Reading substitutions at the interface of an antibody and a GntR family regulator

The starting design is an antibody Fv modelled against a GntR family transcriptional regulator, where it lies across a patch of helices and loops. All structures and changes in binding described here are computed, and none has been checked by experiment.

Target: MNTQLSIDLSSPIPPFEQIRSQLASMISIGALSPGARLSPVRALAADLGVATGTVARAYKELEAAGLVESRRRSGTVVRASSSNSTSSAAAQREVSEAIEELLLSSRRAGFGSETILALLRARLQQEKWQ

Starting design: VH: QVQLQQSGPRLVRPSQTLSLTCAISGDSISKDTYAWSWIRQSPSRGLEWLGRTYNTDISFNDYAVSVKSRITVNPDTSRNQFTLQLNSVTPEDTALYYCARSDFEYDHYYFDYWGQGTLVTVSS VL: QSALTQPASVSGSPGQSITISCTGTSSDNVVIDDVSWYQQHPDKAPKVLLYDVSKRPSGVSSRFSGSKSGNTASLTISGLQAEDQADYHCSSFTDEGLDVFGGGTKLTVL

Antibody residues are marked HC for the heavy chain or LC for the light chain, and unmarked residues belong to the target. Numbering runs sequentially along each chain rather than following an antibody scheme.

The target's Arg57 sits among several heavy-chain loops: HC Tyr54 and HC Phe104 rest against it, while HC Asp32 and HC Thr33 hydrogen-bond to it through their backbones. HC Asp107 reaches the loop at Val50 and Ala51. Salt bridges join HC Asp62 to Lys60 and LC Asp95 to Arg42. Each trial is made from, and compared with, the best design so far.

Problem 1. Would HC p.Asp32Arg, in CDR-H1, be a step backward for this binder?

Solution. No, it is a predicted step forward, and it is carried on. The arginine keeps the backbone hydrogen bond to Arg57, leans on Phe16 and forms salt bridges with Glu17 and Glu61, despite the positive Arg20 and Arg57 nearby. Simply removing a negative charge near those glutamates may be part of the benefit.

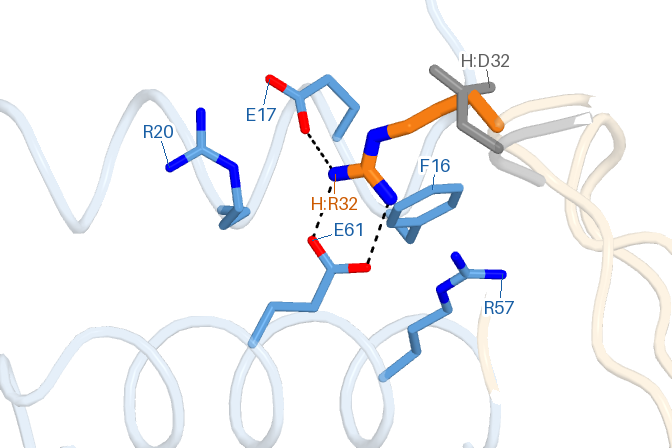
HC p.Asp32Arg, with the old side chain gray, the new one orange, and target Phe16, Glu17, Arg20, Arg57 and Glu61 blue. Throughout, dashed lines are the polar contacts of just the one model drawn; the text follows the consensus of the predictions, so the two can differ.

Problem 2. Does the variant with HC p.Glu105His and LC p.Asp34Gln lose affinity for the target?

Solution. No, predicted affinity is preserved, though neither substitution is kept. In CDR-H3, either residue at HC 105 only grazes Pro14 and Pro15. In CDR-L1, LC Gln34 trades hydrogen bonds to the Thr52 and Gly53 backbone for contact with Ala51, suggesting that those bonds are replaceable.

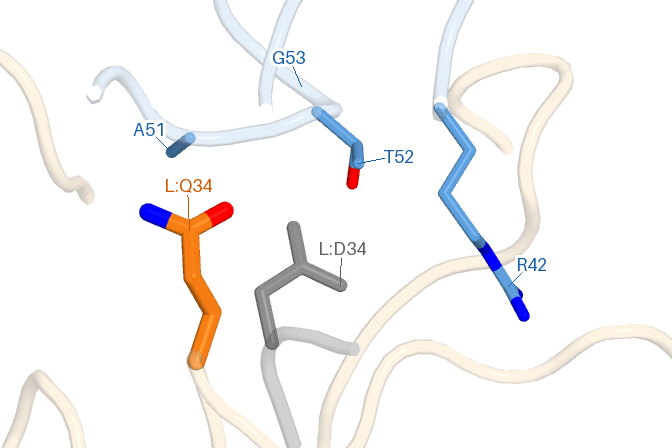
LC p.Asp34Gln beside target Arg42, Ala51, Thr52 and Gly53.

Problem 3. Predict the effect of HC p.Phe104Arg with LC p.Leu98Ile on complex formation.

Solution. Complex formation is predicted to be strongly disfavoured, and the pair is dropped. HC Phe104 in CDR-H3 lies against Phe16 and Arg57, whereas LC Leu98 in CDR-L3 has no stable contact. The variant cannot be placed reliably, so its contacts are unknown. Replacing a ring with a positive charge beside Arg57 is a plausible but unisolated cause.

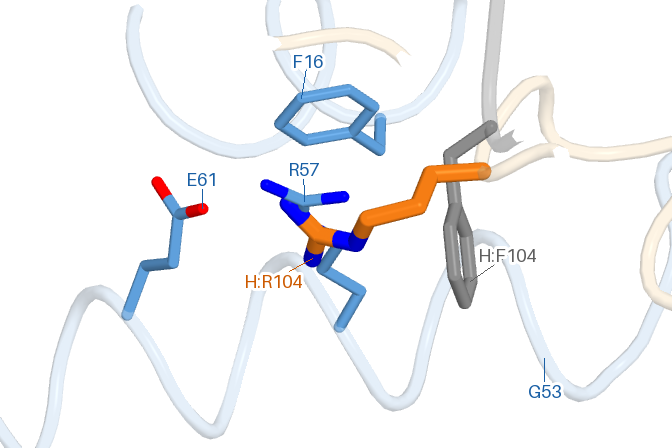
HC p.Phe104Arg, laid onto the earlier design's pose, with target Phe16, Gly53, Arg57 and Glu61.

Problem 4. Would HC p.Phe104Tyr with HC p.Tyr109Asp, both in CDR-H3, be a step backward?

Solution. No, the prediction is more like standing still, and neither is kept. HC Tyr104 preserves the ring against Phe16 and Arg57 and also reaches Gly53. HC Asp109 stays against Ala51 and Gly53 and adds hydrogen bonds to the Thr52 and Gly53 backbone. Losses elsewhere, including HC Ile58 leaving Ala64 and Ala65, may offset these gains.

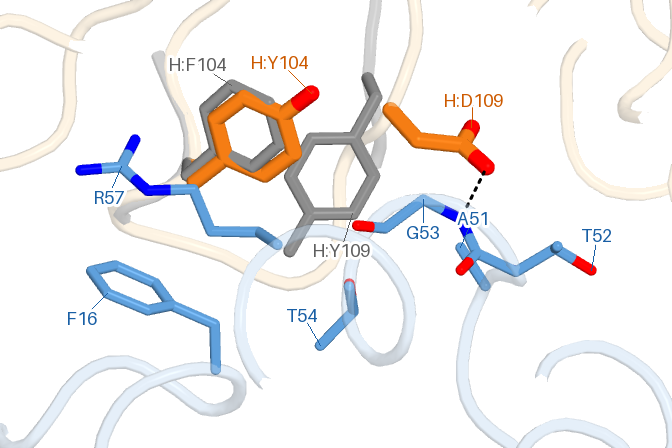
HC p.Phe104Tyr and HC p.Tyr109Asp among target Phe16, Ala51, Thr52, Gly53, Thr54 and Arg57.

Problem 5. Does the HC p.Tyr54Trp variant lose affinity?

Solution. Yes, predicted affinity falls, so tyrosine stays. Either ring at this CDR-H2 position lies against Arg57, and the contacts do not explain the difference. The larger indole may simply fit less well.

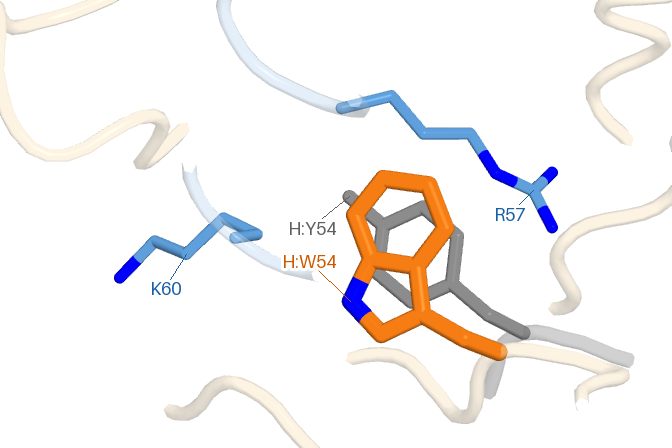
HC p.Tyr54Trp beside target Arg57 and Lys60.

Problem 6. Predict how HC p.Tyr109Phe affects complex formation.

Solution. It is predicted to leave complex formation unaffected, and is not kept. Without the hydroxyl, the ring loses steady contact with Ala51 and Gly53, so that packing appears dispensable here.

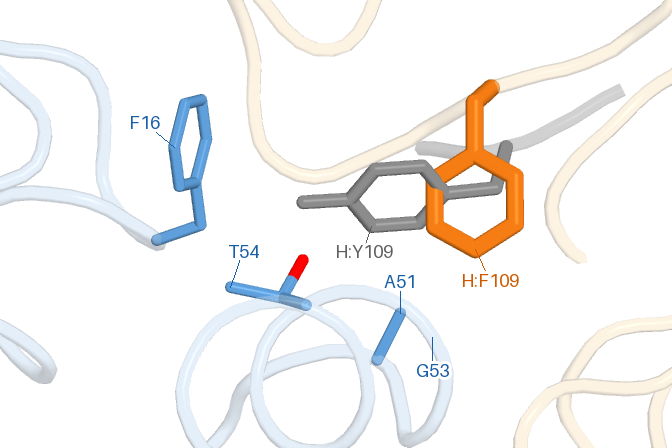
HC p.Tyr109Phe near target Phe16, Ala51, Gly53 and Thr54.

Problem 7. Would HC p.Tyr34Asp with LC p.Asp34Glu set the binder back?

Solution. Yes, modelled binding worsens, and both are dropped. HC 34 in CDR-H1 only brushes Arg57 before and after, and the longer LC Glu34 hydrogen-bonds to Thr52 but no longer to Gly53. The cost may be indirect: HC Thr33 loses its hold on Phe16 and Arg57, and LC Asp33 loses a salt bridge to Arg42.

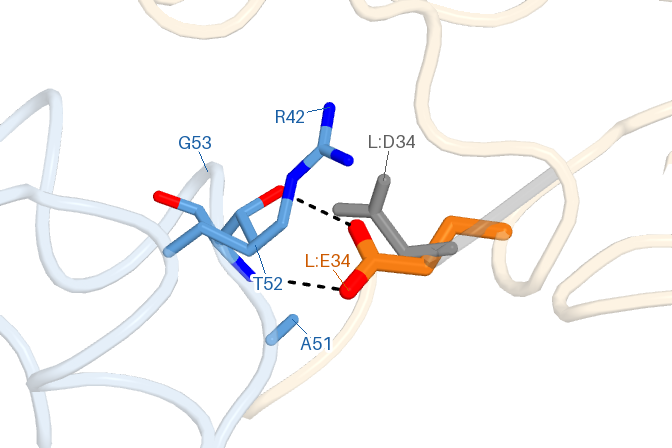
LC p.Asp34Glu beside target Arg42, Ala51, Thr52 and Gly53.

Problem 8. Does HC p.Ile58Tyr, in CDR-H2, cost affinity?

Solution. No, computed affinity holds level, and isoleucine stays. Both side chains cover Ala64 and Ala65, whose small methyl groups seem to accept either shape. The salt bridge from LC Asp33 to Arg42 disappears without an evident penalty.

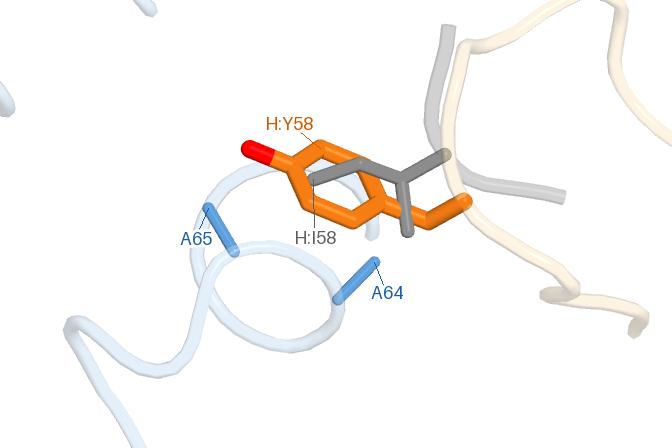
HC p.Ile58Tyr beside target Ala64 and Ala65.

Problem 9. Predict the effect of HC p.Tyr106Arg with HC p.Asp107Ser on complex formation.

Solution. Complex formation is predicted to be favoured, and both CDR-H3 substitutions join the best design so far. HC 106 remains at the fringe, near Pro15. Like the aspartate, HC Ser107 touches Val50 and hydrogen-bonds to Ala51 and Thr54, but now through its own backbone, while HC His108 settles against Val50 and Ala51. A small neutral residue may let the loops fit more closely, although the credit belongs to the pair.

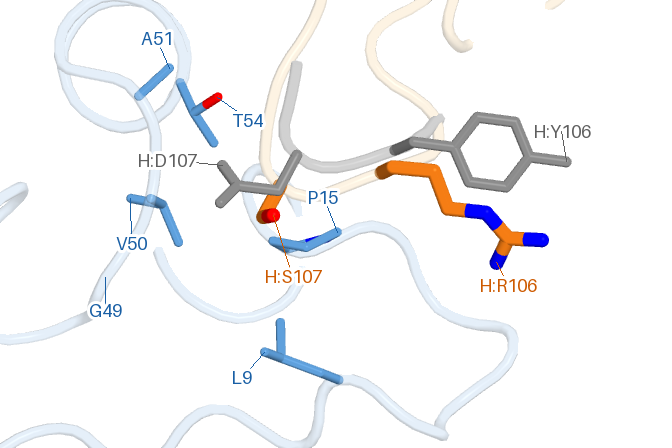
HC p.Tyr106Arg and HC p.Asp107Ser near target Pro15, Val50, Ala51 and Thr54.

Problem 10. Would HC p.Thr56His with HC p.Phe60Asn, both in CDR-H2, be a step backward?

Solution. No, predicted binding stands still, and neither is kept. HC 56 hardly meets the target either way. HC Asn60 gives up the ring's packing against Lys60, Glu61 and Ala64, but HC Asn61 gains a backbone hydrogen bond to Lys60, which may compensate.

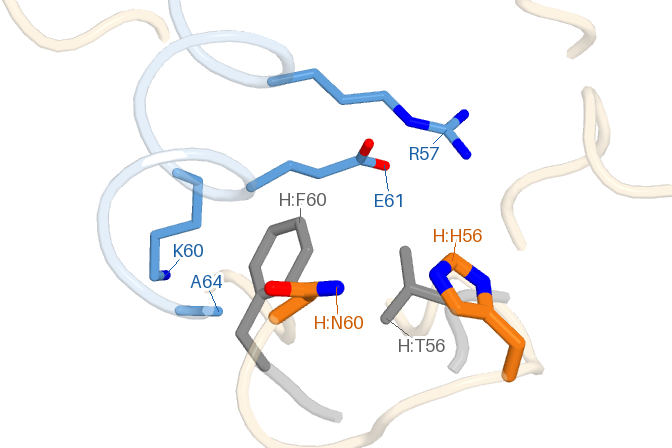
HC p.Thr56His and HC p.Phe60Asn beside target Arg57, Lys60, Glu61 and Ala64.

Problem 11. Does the variant with LC p.Asp33Glu and LC p.Gly97Asn lose affinity?

Solution. Yes, predicted affinity drops sharply, and both are discarded. LC Glu33 in CDR-L1 loses the Arg42 salt bridge, though trial 8 tolerates that loss. In CDR-L3, LC Asn97 presses against Ala56 where glycine only skims the surface, and HC His108 and HC Tyr109 lose their packing. Added bulk may disturb the fit, but the substitutions are not tested separately.

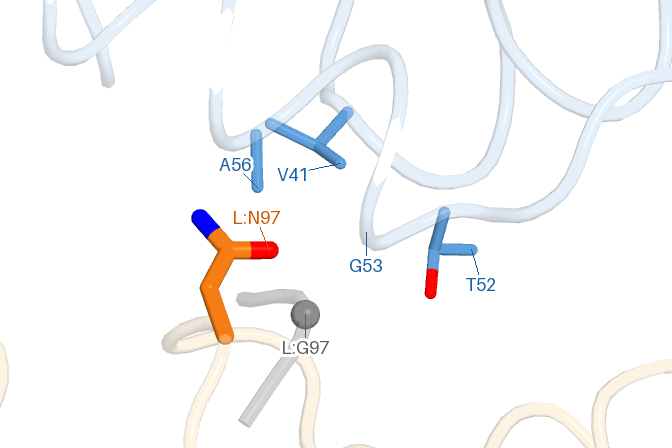
LC p.Gly97Asn near target Val41, Thr52, Gly53 and Ala56.

Problem 12. Predict how HC p.Phe60Lys with LC p.Asp95Gln affects complex formation.

Solution. It is predicted to be strongly disfavoured, and the pair is dropped. HC Lys60 gains a salt bridge with Glu63, while LC Gln95 in CDR-L3 merely rests against Arg42 instead of pairing with its charge. HC Thr33 and HC Ile58 lose contacts too, but they also do so in trial 10. The contacts do not settle which substitution is responsible.

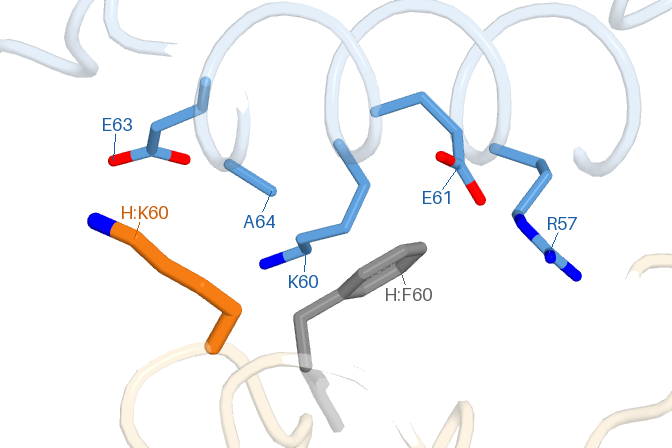
HC p.Phe60Lys beside target Arg57, Lys60, Glu61, Glu63 and Ala64.

Problem 13. Would HC p.Arg32Tyr be a step backward?

Solution. No, it is a sideways step in the prediction, and arginine stays. Tyrosine forfeits the salt bridges to Glu17 and Glu61, but escapes the nearby like charges, covers Pro14 and Phe16, and keeps the backbone bond to Arg57. Packing and the absence of negative charge may therefore matter more here than salt bridges.

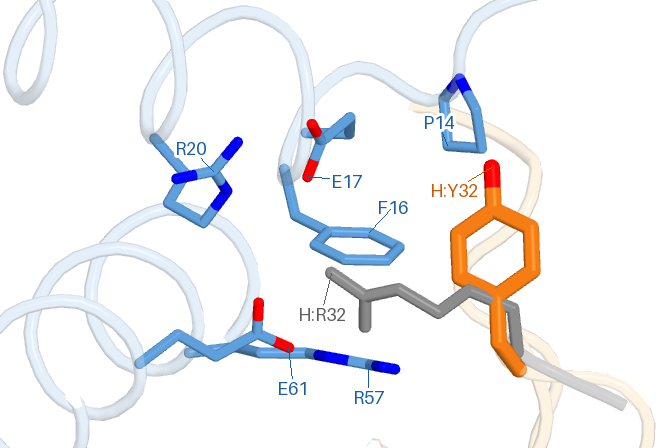
HC p.Arg32Tyr among target Pro14, Phe16, Glu17, Arg20, Arg57 and Glu61.

Problem 14. Does the HC p.Thr33Tyr variant lose affinity?

Solution. Yes, much of the predicted affinity is lost, so threonine stays in CDR-H1. Tyrosine still meets Pro14 and Phe16, but the backbone hydrogen bond to Arg57 goes, and HC Arg32 comes away from Phe16. The ring probably crowds a space suited to a small residue.

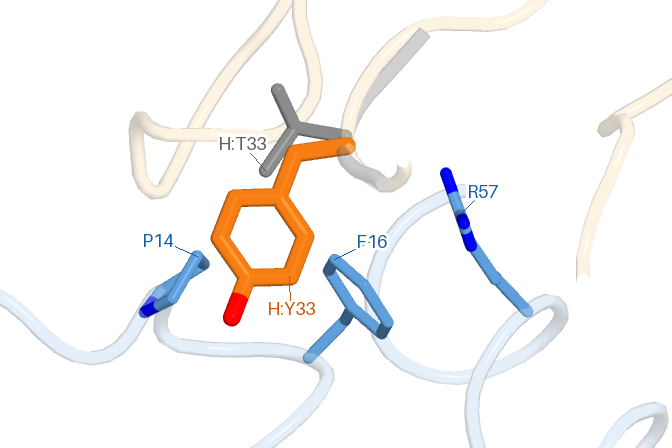
HC p.Thr33Tyr beside target Pro14, Phe16 and Arg57.

Problem 15. Predict the effect of HC p.Phe60Ser with LC p.Asp95Asn on complex formation.

Solution. Complex formation is predicted to be favoured, and both are carried forward. HC Ser60 retains contact with Lys60 only, and LC Asn95 replaces the Arg42 salt bridge with a hydrogen bond. HC Asn61 gains a backbone bond to Lys60, and LC Phe93 closes onto Ala51 and Gly53. Compared with trial 12, short polar residues seem to seat better than long ones, though neither substitution is isolated.

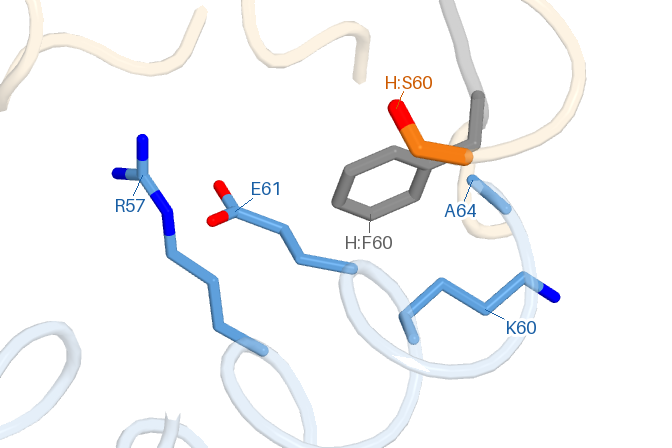
HC p.Phe60Ser beside target Arg57, Lys60, Glu61 and Ala64.

Problem 16. Would HC p.Tyr109Ile set the binder back?

Solution. Yes, predicted binding worsens, and tyrosine stays. Isoleucine loses the Gly53 contact, and LC Phe93 leaves Ala51. Phenylalanine also loses contact at this position without a penalty, so lost packing is an incomplete explanation. Branching close to the backbone may suit this loop poorly.

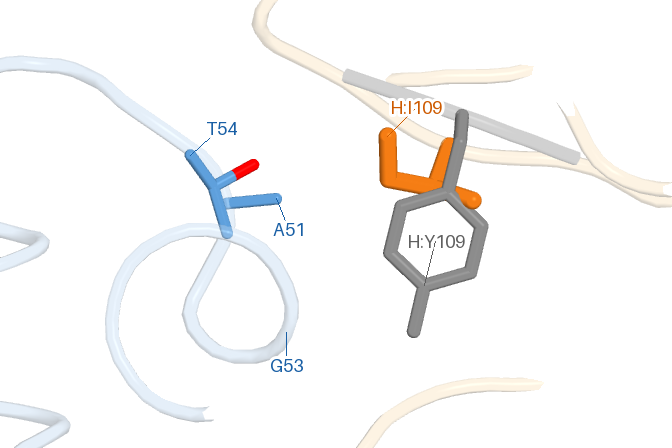
HC p.Tyr109Ile near target Ala51, Gly53 and Thr54.

Problem 17. Does the variant with HC p.His108Leu and LC p.Gly97Trp lose affinity?

Solution. Yes, the computed loss is large, and both are dropped. HC Leu108 in CDR-H3 gives up the histidine's packing against Val50 and Ala51. LC Trp97 spreads over Thr52, Gly53 and Ala56, while distant heavy-chain contacts rearrange. As in trial 11, bulk at LC 97 may shift the antibody, but the accompanying substitution prevents a firm attribution.

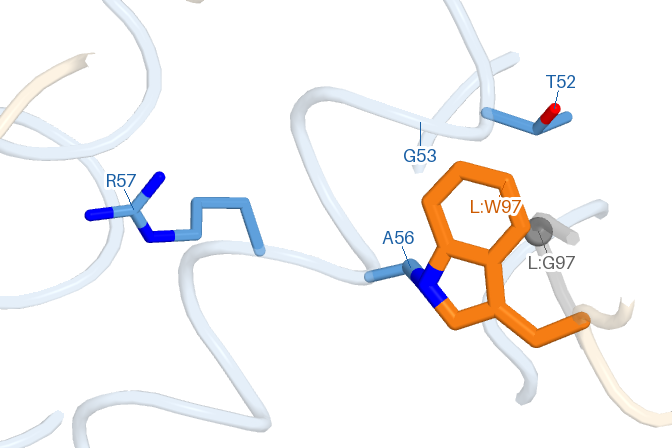
LC p.Gly97Trp near target Thr52, Gly53, Ala56 and Arg57.

The best design overall comes from trial 15 and is predicted to bind far better than the start. It carries HC p.Asp32Arg, HC p.Phe60Ser, HC p.Tyr106Arg, HC p.Asp107Ser and LC p.Asp95Asn.

Final design: VH: QVQLQQSGPRLVRPSQTLSLTCAISGDSISKRTYAWSWIRQSPSRGLEWLGRTYNTDISSNDYAVSVKSRITVNPDTSRNQFTLQLNSVTPEDTALYYCARSDFERSHYYFDYWGQGTLVTVSS VL: QSALTQPASVSGSPGQSITISCTGTSSDNVVIDDVSWYQQHPDKAPKVLLYDVSKRPSGVSSRFSGSKSGNTASLTISGLQAEDQADYHCSSFTNEGLDVFGGGTKLTVL

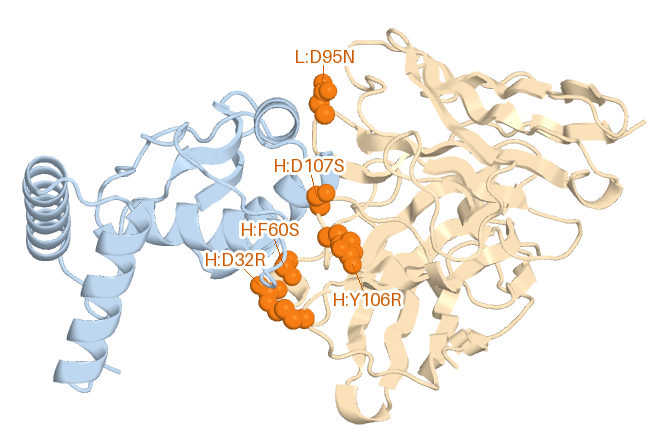
The whole final complex, with the target pale blue, the antibody pale orange, and side chains that differ from the start as orange spheres.

Around the target's Phe16 and Arg57, the predictions favour arginine or tyrosine over aspartate at HC 32, a small threonine at HC 33, tyrosine at HC 54, and phenylalanine or tyrosine at HC 104. Along Val50 and Ala51, they favour HC Ser107, introduced with HC Arg106, and the retained HC His108. Facing Lys60 and Arg42, they favour the short polar pair HC Ser60 and LC Asn95, alongside salt bridges from HC Asp62 and LC Asp33.

The predictions argue against tyrosine at HC 33, tryptophan at HC 54 and isoleucine at HC 109. Paired trials also caution against arginine at HC 104, long polar residues at HC 60 and LC 95 together, and replacing LC Gly97 with something bulkier. This surface appears to reward a close overall fit more reliably than an added salt bridge or a larger side chain.